Interviewer: The site on this acyl carrier protein from Alteromonadales mixes oily side chains with acidic ones, so a binder faces the problem of covering the first without stranding the charges of the second.

The target sequence is: MKNMLTEVDVKQAMTDSGVTADVSNLGSEQAFSEYGLDSLDLFNLFVELEGKTGVTVPDEDLDKLKSIDDVLVYFNKS

The starting design, a 72-residue minibinder, is: SNEEEELEEELEYLENLMRRYKDLYNKKVEEKIKKIEEGDEDEEELERLDNMMERVLKIYLDLKEEYDRLQQ

How do they meet?

Designer: Two binder helices lie against the target's hydrophobic Leu40, Phe43 and Val47, with its acidic Asp38, Asp41 and Glu50 alongside. Every structure and binding effect here is computed, not measured.

Interviewer: Each round alters the parent sequence, the best binder so far. True or false: the Val56Ala variant and its parent bind about equally?

Designer: False; it is predicted to bind far worse, so valine stays. Val56, on the binder's second helix, rests against target Leu40. With alanine no reliable bound arrangement emerges, perhaps because removing two methyl groups leaves a gap in this setting.

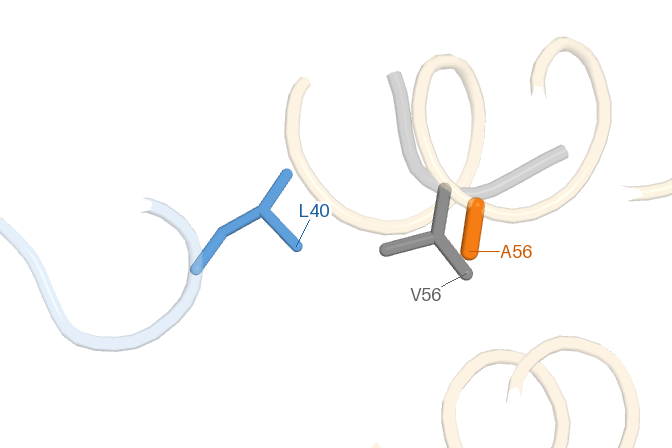
Val56Ala overlaid on the parent's pose near target Leu40, with the old side chain gray, the new one orange and the target's residues blue. The close-ups each come from a single predicted structure, whose polar contacts are dashed; only those that persist from model to model count as bonds in the text.

Interviewer: Does Leu17Ala improve affinity?

Designer: No, predicted affinity drops sharply, and the parent stands. Leu17, on the binder's first helix, covers target Val47, and the variant cannot be placed with confidence. Alanine is probably too short to shield that nonpolar surface.

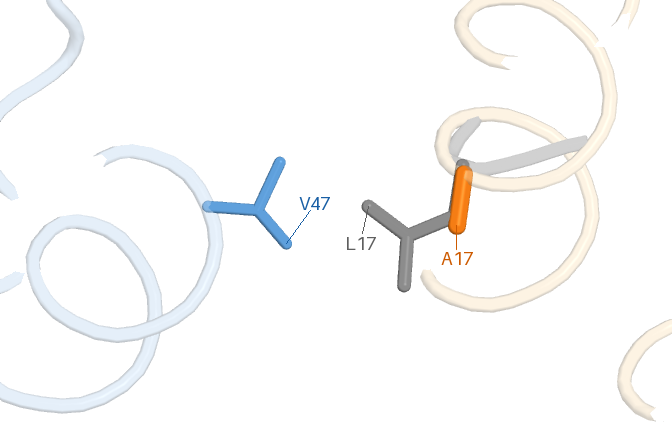
Leu17Ala overlaid on the parent's pose near target Val47.

Interviewer: Does Leu24Thr compromise recognition of the target?

Designer: Yes, severely in the prediction, so it is dropped. The first helix's Leu24 lies against target Phe43, whereas the variant's placement is uncertain. Threonine is smaller, more polar and less suited to a helix, any of which could matter.

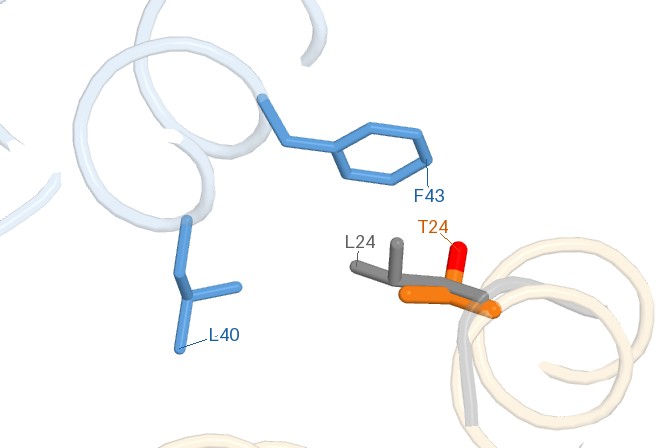
Leu24Thr overlaid on the parent's pose near target Leu40 and Phe43.

Interviewer: What's the verdict on Met52Ile?

Designer: Favorable: stronger predicted binding, and Ile52 enters the parent sequence. On the second helix, methionine touches target Asp38 and Leu40, while isoleucine touches only Asp38. Elsewhere, binder Lys28 gains a hydrogen bond to target Ser39, and binder Tyr21 loses contact with target Val47. The stiffer, branched side chain may seat the helices a little differently.

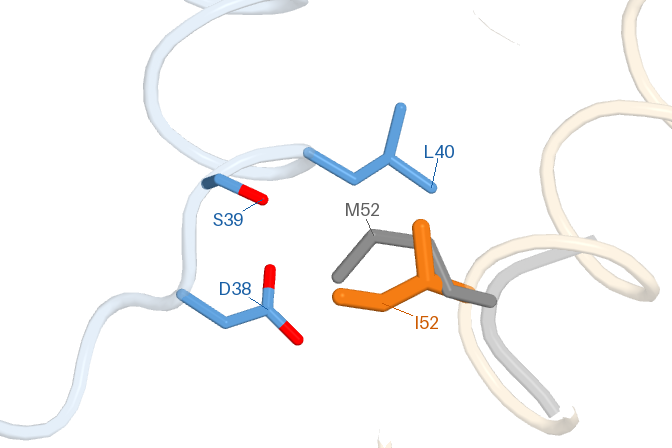
Met52Ile with target Asp38, Ser39 and Leu40.

Interviewer: Any benefit from Val56Ala on this new parent?

Designer: None; it is a large predicted liability, and valine stays again. Alanine only grazes target Leu40. Binder Leu24 picks up a contact with that leucine, but apparently cannot make up for the lost packing.

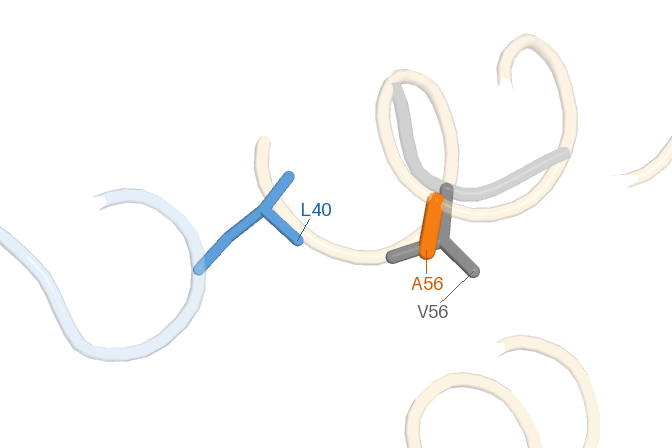
Val56Ala with target Leu40.

Interviewer: Asp23Lys leaves binding about the same. True or false?

Designer: False; modelled binding is better, and Lys23 is carried forward. The aspartate on the first helix has no stable partner on the target, while lysine forms a salt bridge with target Asp59. A longer, positive side chain plausibly suits this acidic surface.

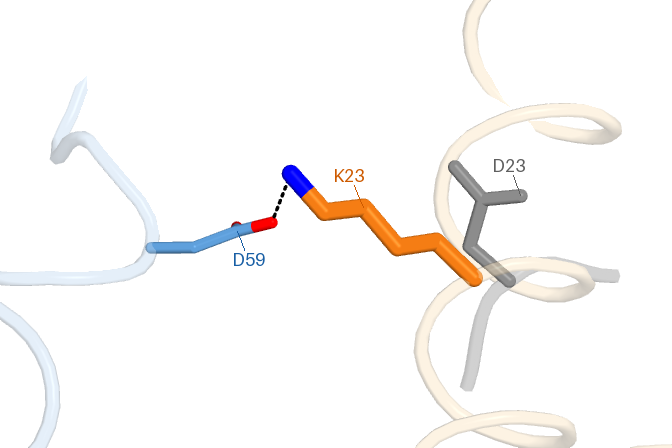
Asp23Lys with target Asp59.

Interviewer: Tell me whether Arg20Leu improves affinity.

Designer: No, computed affinity falls steeply, so arginine remains. On the first helix, Arg20 both leans on target Phe43 and pairs with target Glu50. Leucine keeps the Phe43 contact but cannot form the salt bridge, and binder Leu17 also comes away from target Val47. Hydrophobic contact alone seems insufficient here.

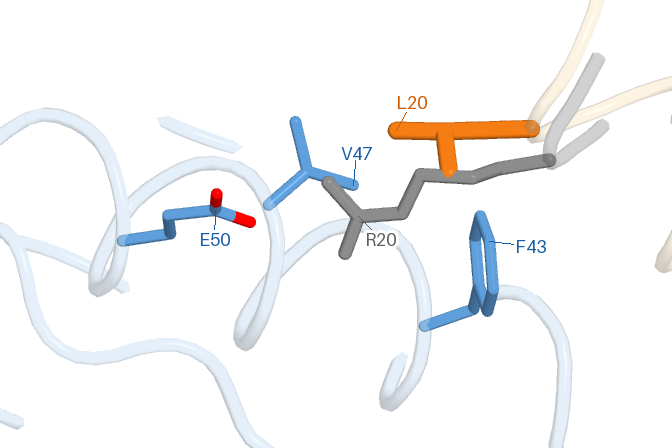
Arg20Leu with target Phe43, Val47 and Glu50.

Interviewer: Do Leu24Phe and Val56Ala together compromise recognition?

Designer: No, predicted recognition improves, and both join the parent sequence. Where binder Leu24 meets only target Phe43, phenylalanine spans target Ser39, Leu40 and Phe43. Binder Ala56 contacts target Leu40 as valine does, and binder Tyr21 gains contacts with target Leu40 and Val47.

Since Val56Ala fares badly alone, the large ring may compensate for the small alanine, or the alanine may make room for it. Leu24Phe is not tested separately, so the credit belongs to the pair.

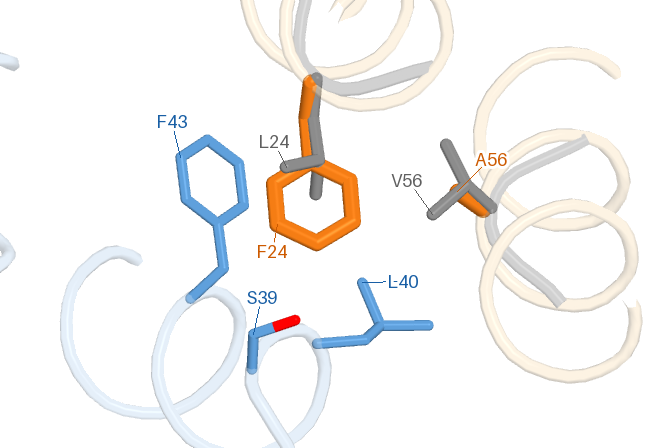
Leu24Phe and Val56Ala with target Ser39, Leu40 and Phe43.

Interviewer: What's the binding verdict on Glu30Ala?

Designer: Indifferent: no real predicted change, and the parent is kept. Neither side chain at this first-helix position makes lasting contact with the target.

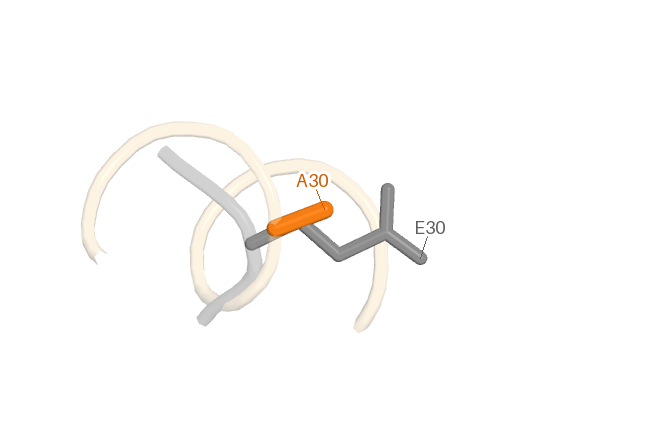
Glu30Ala, with no target residue close enough to draw.

Interviewer: Any binding benefit from Glu8Gln?

Designer: No benefit and no harm are predicted, so it is not adopted. Neither the acid nor the amide engages the target from this spot on the first helix. Binder Leu17 loses its contact with target Val47, without evident cost.

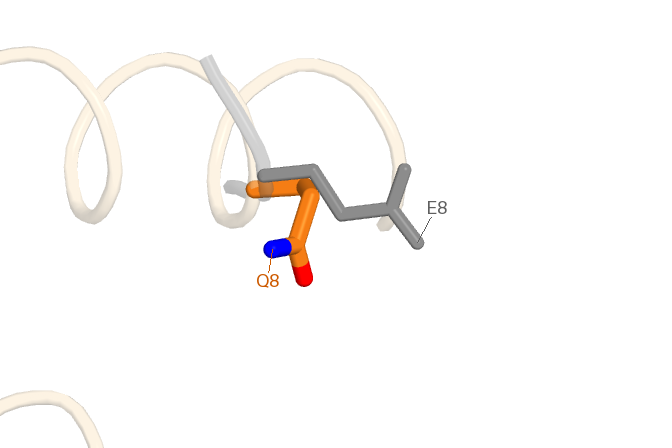
Glu8Gln, with no target residue in drawing range.

Interviewer: A variant with Lys23Asn and Ala56Leu binds about as well as the parent. True or false?

Designer: False; it is expected to bind worse, and neither substitution is kept. Asparagine gives up the salt bridge to target Asp59, although binder Arg20 gains one there. Leucine still touches target Leu40, but binder Tyr21 no longer does. The lost charge, crowding by leucine, or both could be responsible.

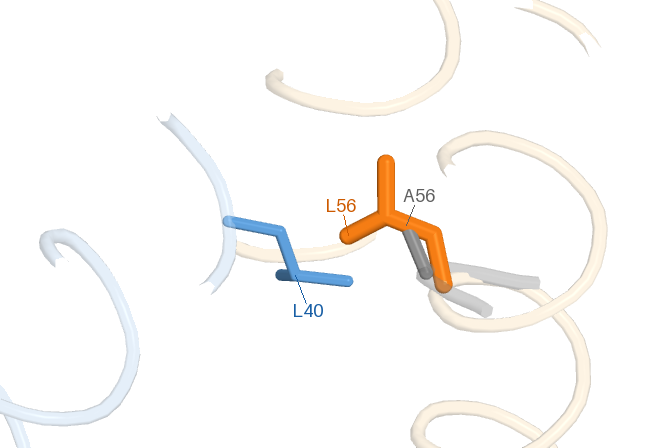
Ala56Leu with target Leu40.

Interviewer: Does Tyr21Asn raise affinity?

Designer: No, predicted affinity is far lower, so tyrosine stays. From the first helix, Tyr21 reaches target Leu40, Phe43 and Val47 and hydrogen-bonds to target Asn44. Asparagine retains only the Phe43 contact. A small amide probably cannot replace a ring that covers the hydrophobic patch while offering a polar group.

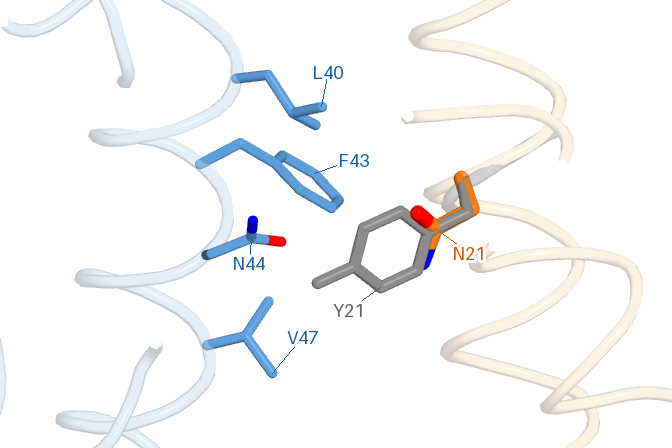
Tyr21Asn with target Leu40, Phe43, Asn44 and Val47.

Interviewer: Is recognition compromised by Arg55Val?

Designer: Yes, modelled recognition suffers greatly, and the parent stands. Arg55, on the second helix, forms salt bridges with target Asp38 and Asp41 while lying against target Leu40. Valine keeps only the leucine contact, and binder Tyr21, Ala56 and Ile59 all lose theirs with that same residue. The charge pairing may therefore also hold the surrounding packing in place.

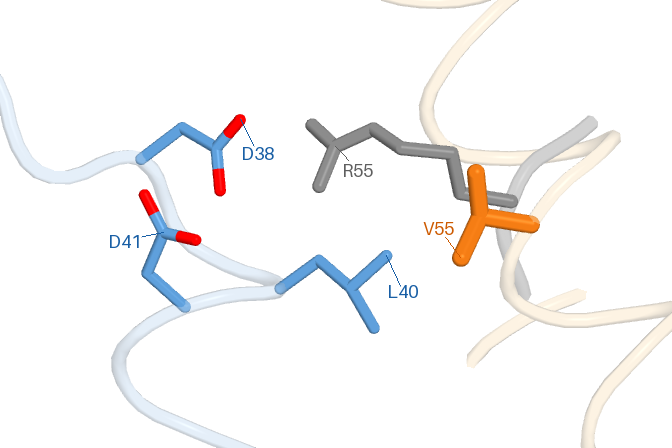
Arg55Val with target Asp38, Leu40 and Asp41.

Interviewer: What's the verdict on the binder's Glu44Ala?

Designer: Indifferent: computed binding is much the same, and it is not carried forward. Neither residue holds a target contact from this second-helix position. Binder Lys27 gains a salt bridge to target Asp59, showing that an extra contact need not bring an advantage.

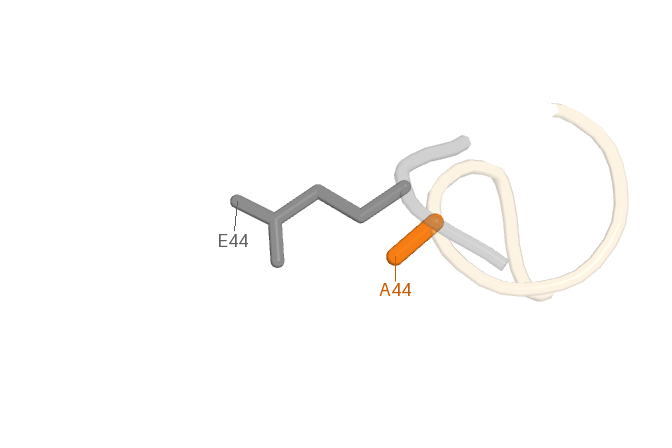
Glu44Ala, with no target residue near enough to show.

Interviewer: Any gain from Asp62Gly?

Designer: Neither gain nor harm is predicted, and aspartate stays. This second-helix position has no persistent target contact either way. Glycine generally destabilizes helices, though no binding penalty shows in this prediction.

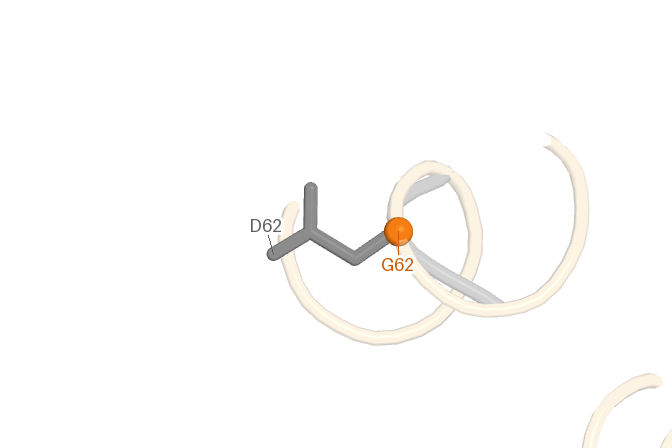
Asp62Gly, with no target residue close enough to draw.

Interviewer: True or false: Glu15Ala with Arg48Ala binds about as well as the parent?

Designer: True, according to the prediction, so the parent is unchanged. Binder Glu15 on the first helix and Arg48 on the second have no regular partners on the target, and neither do the alanines.

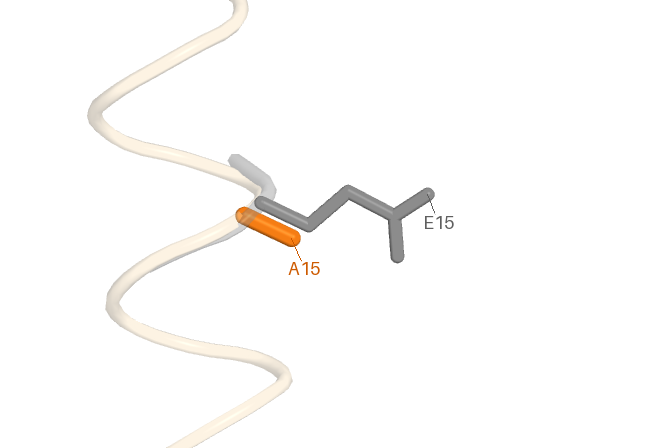
Glu15Ala, with no target residue in drawing range.

Interviewer: Does Glu9Ala improve affinity?

Designer: No, predicted affinity holds steady, and glutamate remains. This first-helix position stays out of the interface with either side chain, which probably explains the tolerance.

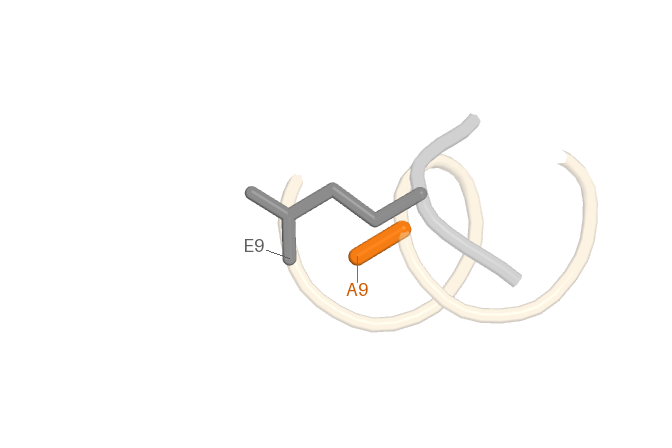
Glu9Ala, with no target residue near enough to show.

Interviewer: Does Lys28Arg compromise recognition?

Designer: No, modelled recognition is essentially unaffected, and lysine is retained. On the first helix, Lys28 hydrogen-bonds to target Ser39, which arginine merely brushes. That bond seems dispensable, at least while the positive charge is preserved.

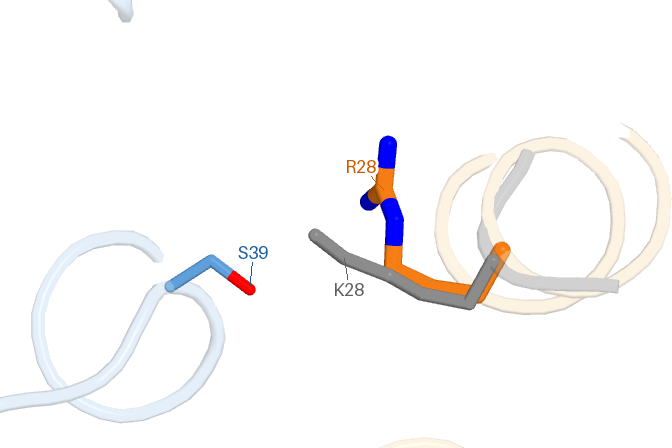
Lys28Arg with target Ser39.

Interviewer: What's the binding verdict on Met18Ile?

Designer: Indifferent: no real change is computed, so it is left out. Neither residue at this first-helix position steadily engages the target. Binder Tyr21 loses contact with target Leu40, but its remaining interactions appear sufficient.

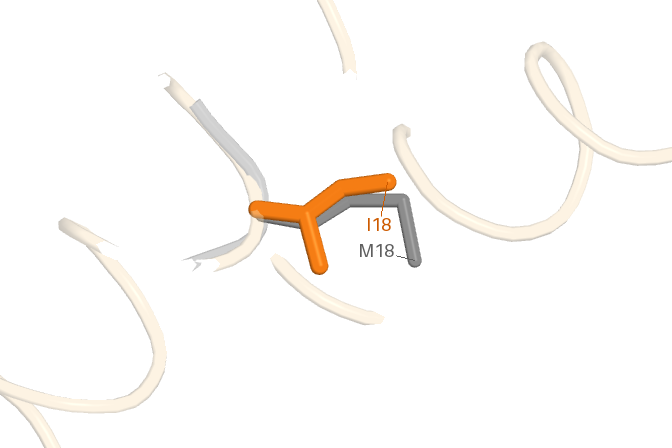
Met18Ile, with no target residue close enough to draw.

Interviewer: Which design comes out best overall?

Designer: The one carrying Asp23Lys, Leu24Phe, Met52Ile and Val56Ala. It is predicted to bind far better than the start, and its interface is modelled with confidence.

Its sequence is: SNEEEELEEELEYLENLMRRYKKFYNKKVEEKIKKIEEGDEDEEELERLDNIMERALKIYLDLKEEYDRLQQ

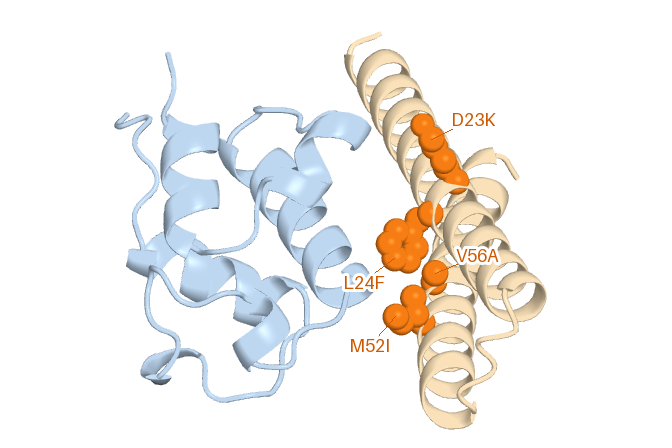
The whole final complex, with the target pale blue, the binder pale orange and the side chains that differ from the start as orange spheres.

Interviewer: What does this target want from a binder?

Designer: The predictions favor broad hydrophobic cover over target Leu40, Phe43 and Val47. On the binder, that means aromatic rings at Tyr21 and Phe24, with the tyrosine also hydrogen-bonding to target Asn44, and aliphatic side chains at Leu17 and Ile59, though the latter is never varied. Isoleucine is preferred to methionine at binder position 52, beside target Asp38. Size at binder position 56 depends on context: valine is favored alongside Leu24, while alanine works together with Phe24.

Around that patch, they favor long, positive side chains facing the target's acids: binder Arg55 with target Asp38 and Asp41, binder Arg20 with target Glu50, and binder Lys23 with target Asp59.

They disfavor trading either arginine for a hydrophobic residue, shrinking binder positions 17, 21 or 24, and shrinking position 56 on its own. Removing charges that have no partner on the target makes little predicted difference.